Researcher: How does a binder grip a surface crowded with glutamates, whose charges favor water, and offering only scattered nonpolar patches? The target is a bacterial sulfocyanin-like C-terminal domain-containing protein, and the binder is a helical minibinder of 89 residues.

Target sequence: MTRRALLSSALVMSLAACRRGGQAGVTTVTVEPGEYDIKVDKAEVPAGKVRFVAKNVGQMEHELIVLRTDLPADRLPYNEAEQKAEEEQAGEVLGEIEPEDLPPGKTAEMTLDLTAGHYVLLCNIPTHYKQGMHLDLRAR

Starting binder: QKAPSQAYYKEFGRLLQQYKKNPSPALKKLMNQYYAREKPFHKKYLKLRREAQAIARAARVEAAKLGGKAGAAYLKAVKKYLKKLKKQQ

In silico complex, binder last:
Amino acid sequence: MTRRALLSSALVMSLAACRRGGQAGVTTVTVEPGEYDIKVDKAEVPAGKVRFVAKNVGQMEHELIVLRTDLPADRLPYNEAEQKAEEEQAGEVLGEIEPEDLPPGKTAEMTLDLTAGHYVLLCNIPTHYKQGMHLDLRAR
Amino acid sequence: QKAPSQAYYKEFGRLLQQYKKNPSPALKKLMNQYYAREKPFHKKYLKLRREAQAIARAARVEAAKLGGKAGAAYLKAVKKYLKKLKKQQ
Repeated sequence: MTRRALLSSALVMSLAACRRGGQAGVTTVTVEPGEYDIKVDKAEVPAGKVRFVAKNVGQMEHELIVLRTDLPADRLPYNEAEQKAEEEQAGEVLGEIEPEDLPPGKTAEMTLDLTAGHYVLLCNIPTHYKQGMHLDLRAR
Repeated sequence: QKAPSQAYYKEFGRLLQQYKKNPSPALKKLMNQYYAREKPFHKKYLKLRREAQAIARAARVEAAKLGGKAGAAYLKAVKKYLKKLKKQQ
């Protein structure tokens, strides 16, 4: 009898912890590259640790690059001869999941520290960026 | 072996669009031949990109130590060097 009342008190403390957890936790973004787009469950995240979980839902190898840039995802400088976005001109690459880790049907992940600002998610396997494999992400 | 040409990549994109519209084993086989030829060049590109980003990160640390106009000038010089290095590929 008395132990149920103690468990009820624990539930009240859990509500307070949930409010604070939203400030301190790792934010998970699920990412689904395919031909030829990148879908995410959220495109705006709190600044801090972000865990990218990428599942390749396409028929080809893909990659995931996280680029800090002020440029819109569809306006990165582009190298027509190589059919790739010019990542170094556009900004700073914070991390990548390489094509060998992201064949069709594979899930891979990485965790990055994102400061407040604008980011682009992209696949830069030749032609994939220009065909639509890019997405704006904002960290606030 | 020479890196694939712009014409090669344009044909690659055309095949990918055809496959998306009308998938077939014949198109998949042809697409796989294009991917296999390109794959080692993309792998080399990724290696060079990682090296360039490592240089850029180290340069930002050094620029912070230098501070002010000296730090800014150093970063500008490093960016120019990295751009030249990429052109020589």

Modeller: It has to compensate for the water it displaces, through charge pairing, hydrogen bonds and close packing. All structures and outcomes here are computed, not measured.

Researcher: Binder E38, on helix 2, rests against target P126, and binder R60 forms a salt bridge with target E92. Is binding enhanced by E38->H with R60->E?

Modeller: No, predicted binding is diminished, so the starting design remains the current lead. The mutant cannot be placed reliably on the target. A glutamate facing target E92 could be repelled, but the effects of the edits cannot be separated.

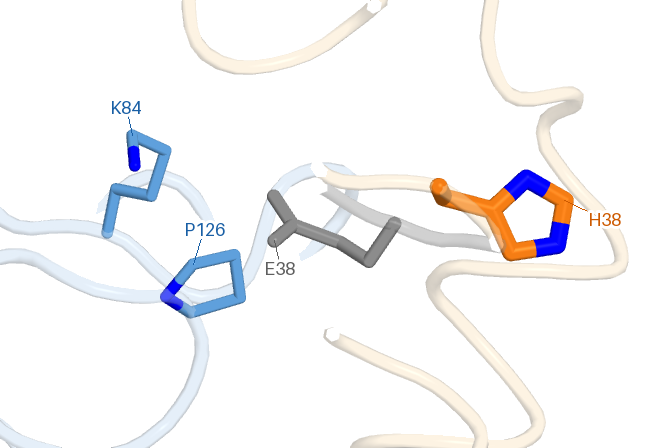
Binder E38->H near target K84 and P126, with the old side chain gray, the new one orange and target residues blue. Each close-up shows one of several predicted models, with close polar atoms joined by dashes; the description keeps to bonds found in a majority of the models.

Researcher: Also on helix 2, Y35 touches target M60 and H128, while binder R49 lies against target I65 and pairs with target E87 and E96. Could Y35->K with R49->Y give a tighter hold?

Modeller: No, the modelled hold is looser, and both edits are dropped. No dependable pose emerges, so lost aromatic packing and lost charge pairing are only possible explanations.

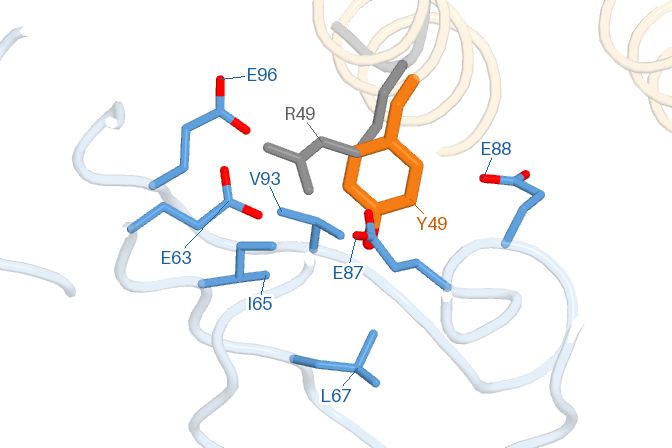
Binder R49->Y, overlaid on the earlier pose, near target I65, E87 and E96.

Researcher: Binder Q6, on helix 1, touches target E80 and A81, and binder R49 has those same salt bridges. Q6->R with R49->Q: keep or toss?

Modeller: Either, as predicted binding is about the same; the current lead stays. The binder sits differently, with R6 hydrogen-bonding to the backbone of target A81 and binder Q49 to target K84. That rearrangement may offset the missing salt bridges.

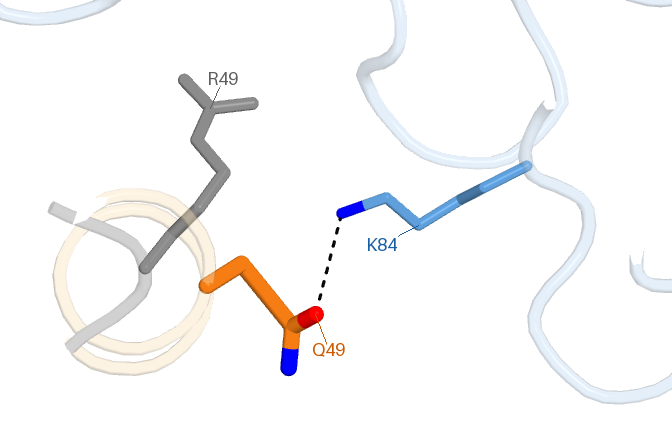
Binder R49->Q near target K84, with the old binder overlaid on the mutant's pose.

Researcher: L16, on binder helix 1, leans on target Y36. How does L16->E alter the interaction?

Modeller: The predicted interaction is greatly enhanced, and this mutant becomes the current lead. Binder E16 still touches target Y36, adds packing against target Q131, and hydrogen-bonds to target T127 and Q131. Glutamate probably suits this spot because its carbon stem can pack while its tip accepts hydrogen bonds, which leucine cannot. The gain comes despite binder R49 losing its bridge to target E96.

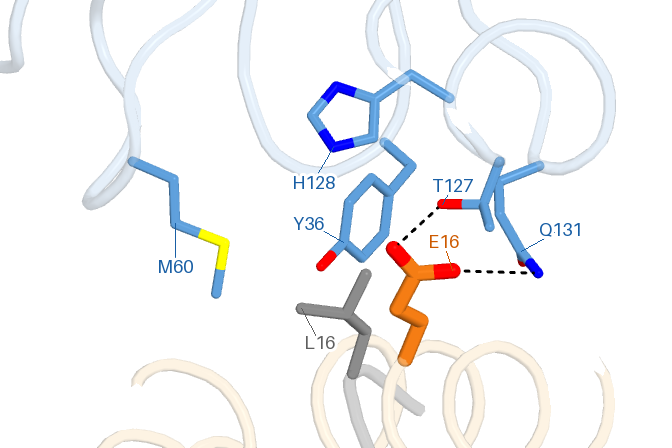
Binder L16->E among target Y36, T127, H128 and Q131.

Researcher: A72, on binder helix 3, has no lasting contact with the target. Does A72->K enhance binding?

Modeller: No, predicted binding is essentially unaltered, and alanine stays. The lysine finds no steady partner either, suggesting that positive charge away from the interface adds little, even against an acidic target.

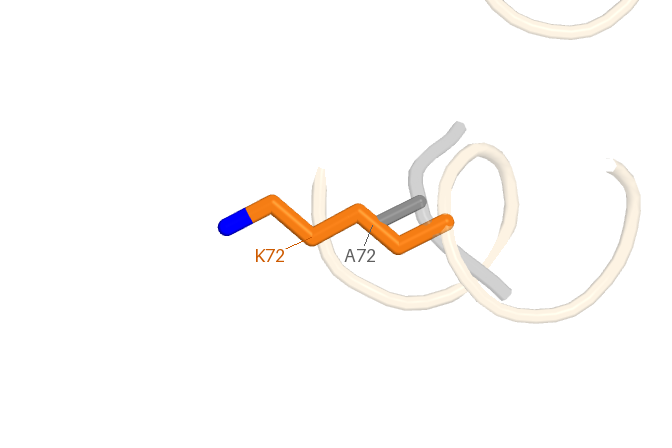
Binder A72->K, with no target residue near enough to show.

Researcher: On helix 2, K28 touches and hydrogen-bonds to target Q59, while binder N32 has no regular partner. Could K28->Q with N32->Q tighten the hold?

Modeller: Yes, a tighter hold is predicted, and both edits join the current lead. Binder Q28 still touches target Q59, without the hydrogen bond, and binder Q32 reaches target M60. Binder Y35 also gains contact with target I125. Glutamine's extra carbon at position 32 may supply the reach, though neither edit can be credited alone.

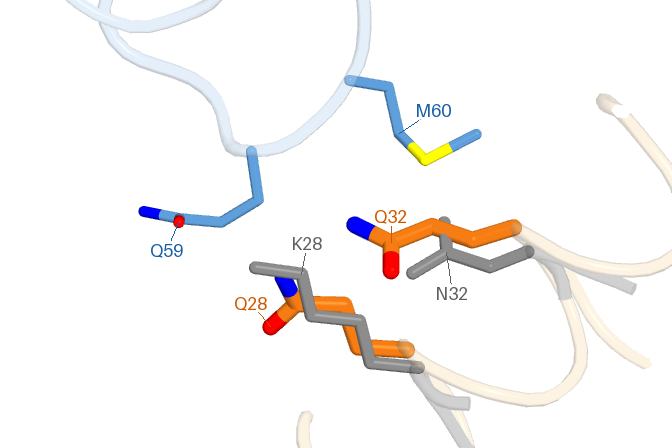
Binder K28->Q and N32->Q beside target Q59 and M60.

Researcher: Further along helix 2, Q53 sits against target V93. Keep or toss Q53->M?

Modeller: Keep; predicted binding improves greatly, making this the current lead. Binder M53 lies across target V93, G95 and E96. A flexible, nonpolar side chain plausibly covers this strand well, since glycine leaves the backbone exposed. Elsewhere, binder Q32 gains a hydrogen bond to the backbone of target Q59, and binder Y45 and R49 settle against target E87 and E96, respectively.

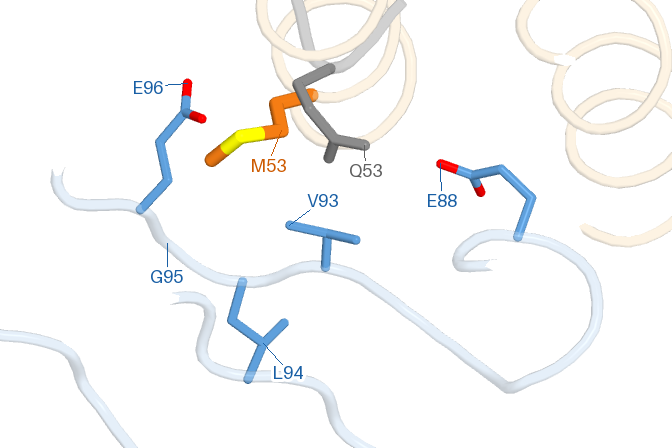
Binder Q53->M beside target V93, L94, G95 and E96.

Researcher: Binder R49 now pairs with target E63, E87 and E96 and touches target I65. What does R49->M do to the interaction?

Modeller: The computed interaction is sharply diminished, so arginine stays. Methionine only grazes target E87, and binder K79 loses its bonds to target E88. In this pose, the acidic cluster appears to need a positive partner, which methionine cannot provide.

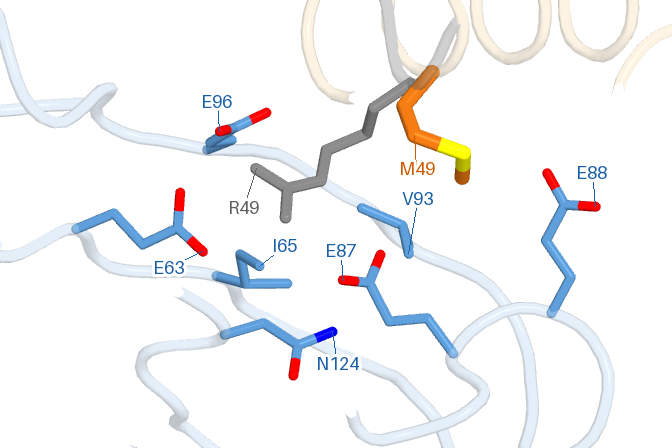
Binder R49->M amid target E63, I65, E87 and E96.

Researcher: Binder Y35 now lies against target M60, E61 and I125, and hydrogen-bonds to that glutamate. Is binding enhanced by Y35->H?

Modeller: No, it is essentially unaltered in the prediction, and tyrosine is retained. Histidine loses target I125 but preserves the other packing and the hydrogen bond to target E61. A smaller polar ring seems able to do much the same job.

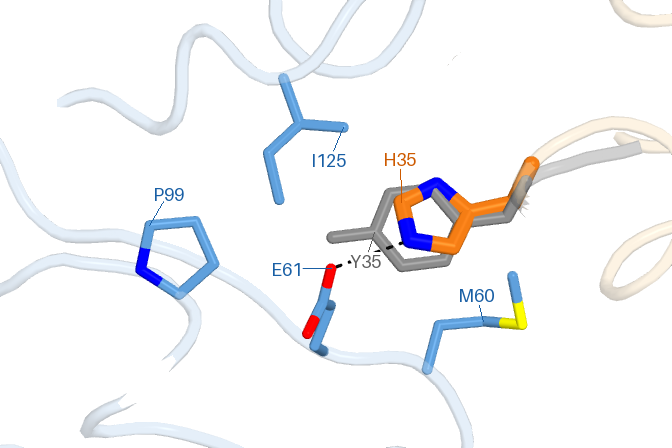
Binder Y35->H near target M60, E61 and I125.

Researcher: In the current lead, binder Q6 no longer has a steady contact. Could Q6->Y give a tighter hold?

Modeller: No, the expected hold stays similar, and the edit is left out. The tyrosine meets target E80, but binder Y9 and R50 lose packing against target T127 and E98, respectively, so the changes may cancel.

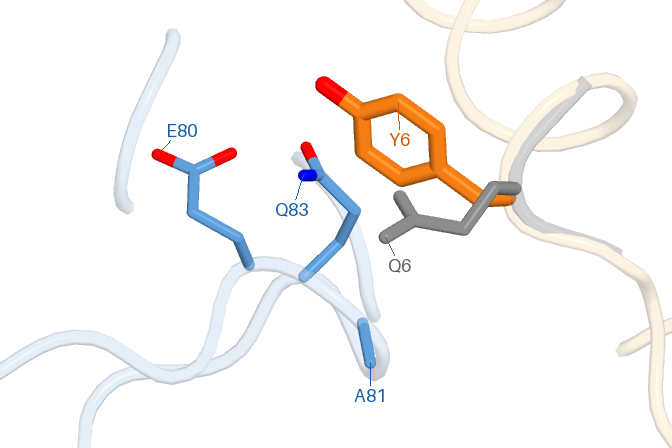
Binder Q6->Y near target E80, A81 and Q83.

Researcher: K20, on binder helix 1, lies against target Y36 and hydrogen-bonds to the backbone of target Q131. K20->Y: keep or toss?

Modeller: Toss; predicted binding worsens. The tyrosine instead touches target E35 and bonds to its backbone, while binder E16 loses packing against target Q131. Lysine's slender chain and terminal amine probably fit between the original partners better than a rigid ring does.

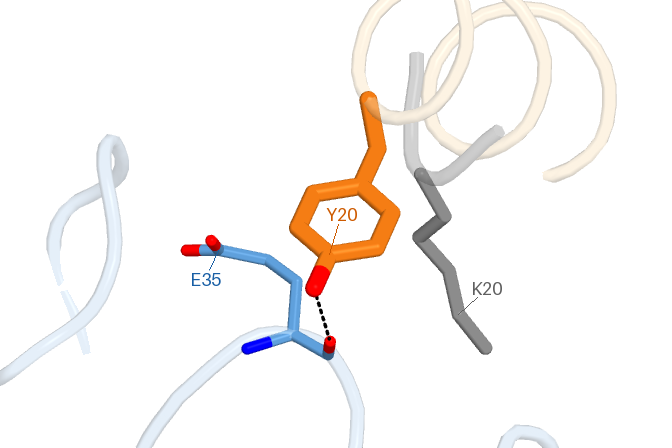
Binder K20->Y near target E35, with the old binder overlaid on the mutant's pose.

Researcher: On helix 2, Q28 touches target Q59, and binder M31 touches target M60. How does Q28->K with M31->V alter the interaction?

Modeller: The predicted interaction is greatly diminished, and neither edit is kept. The pose changes, and neither new residue holds a contact. Valine may be too short to reach target M60, and it favors helices less, but the lysine could share the blame.

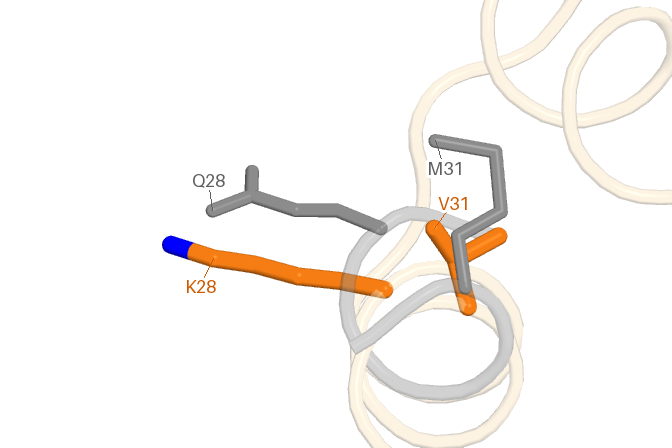
Binder Q28->K and M31->V, with the old binder overlaid on the mutant's pose and no target residue near enough to show.

Researcher: The binder's terminal Q89 touches and hydrogen-bonds to target E82. Does Q89->F enhance binding?

Modeller: No, computed binding is essentially unaltered, so glutamine stays. Phenylalanine merely brushes target E82. A hydrogen bond at a presumably mobile chain end may be worth little.

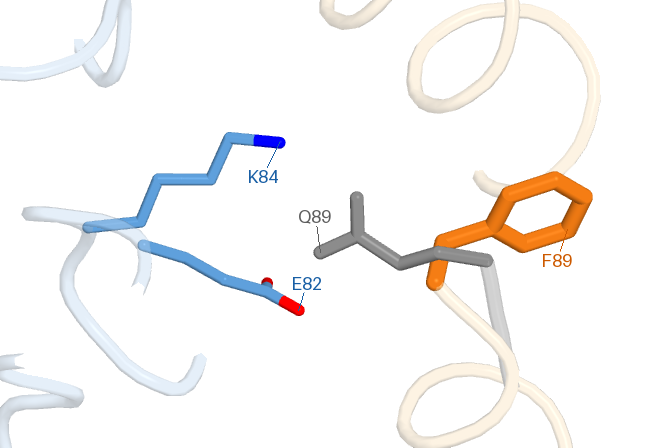
Binder Q89->F near target E82 and K84.

Researcher: Binder Q28 rests on target Q59, and binder M53 covers target V93, G95 and E96. Could Q28->K with M53->Q tighten the hold?

Modeller: No, the modelled hold is far looser, and the current lead stands. Binder K28 and Q53 hydrogen-bond to target Q59 and E96, respectively, but packing at position 53 shrinks to target V93, and binder M31 loses target M60. Given the earlier single edit at position 53, losing methionine probably explains much of this.

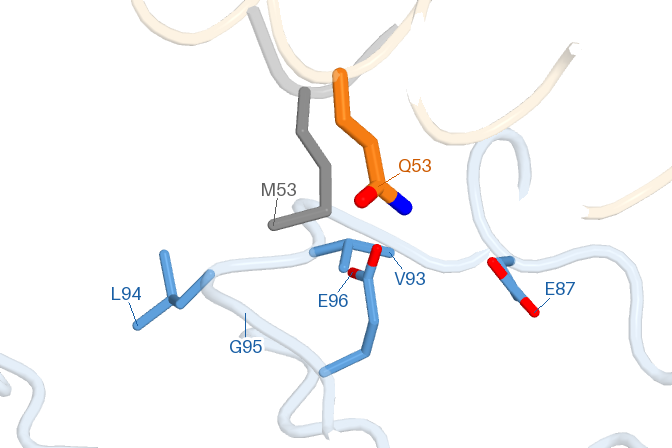
Binder M53->Q beside target V93, G95 and E96.

Researcher: A52, on binder helix 2, only skims target E88, and binder Q28 still touches target Q59. Keep or toss Q28->K with A52->R?

Modeller: Toss; binding is predicted to worsen. Binder R52 makes a salt bridge with target E88, and binder K28 bonds to target Q59. However, binder Q32 loses its bond to that residue's backbone, and binder R49 loses its bridge to target E63. Those losses may outweigh the gains, though neither edit is isolated.

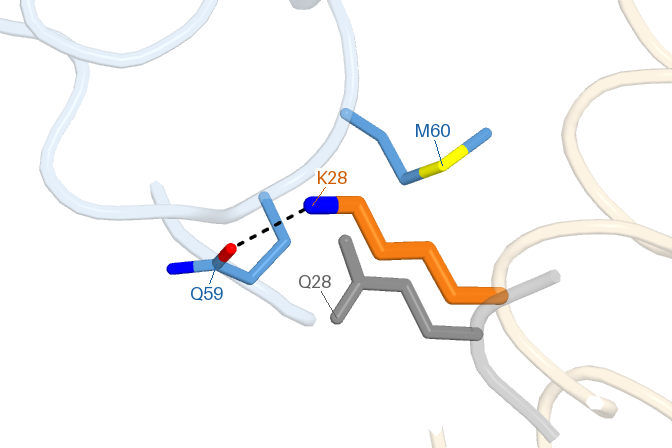
Binder Q28->K beside target Q59 and M60.

Researcher: Binder Q6 still lacks a steady partner. How does Q6->E alter the interaction?

Modeller: It leaves the predicted interaction about the same and is not adopted. The glutamate touches target A81. As with tyrosine here, a light contact at the rim seems to matter little.

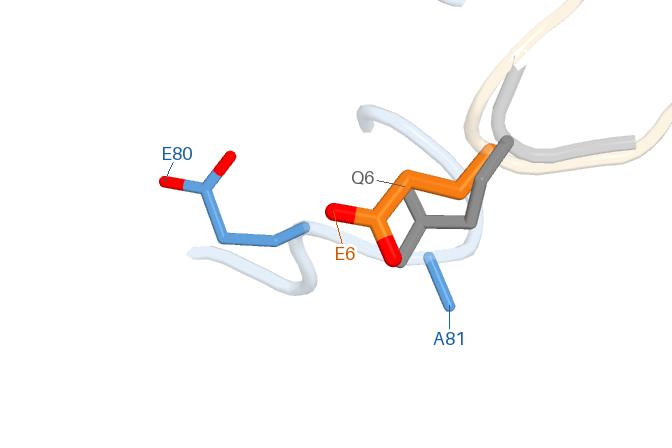
Binder Q6->E near target E80 and A81.

Researcher: Which design comes out best overall?

Modeller: The one carrying L16->E, K28->Q, N32->Q and Q53->M. It is predicted to bind far better than the start, with a confidently modelled interface.

Its sequence: QKAPSQAYYKEFGRLEQQYKKNPSPALQKLMQQYYAREKPFHKKYLKLRREAMAIARAARVEAAKLGGKAGAAYLKAVKKYLKKLKKQQ

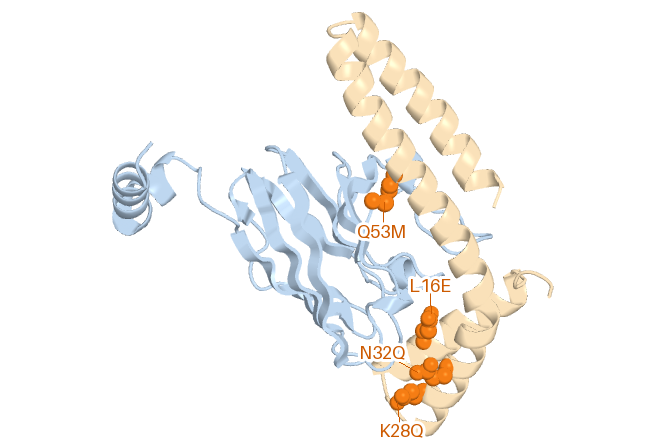
The whole final complex, with the target pale blue, the binder pale orange and side chains that differ from the start as orange spheres.

Researcher: What does this target want from a binder?

Modeller: The predictions favor matching each patch locally. The clearest preferences are glutamate at binder position 16, accepting hydrogen bonds from target T127 and Q131; methionine at 53, covering the strand around target G95; and, in this pose, arginine at 49, facing target E63, E87 and E96. They also favor lysine over tyrosine at binder position 20 and accept either tyrosine or histidine at 35. Binder Q28, M31 and Q32 suit the loop bearing target Q59 and M60, though that evidence comes from paired edits.

They argue against a nonpolar residue at the acidic cluster and, less certainly, against an acid facing target E92 or a short side chain at binder position 31. The edits at binder positions 6, 72 and 89 make little predicted difference, and an extra salt bridge or hydrogen bond need not help if established contacts are lost along with it.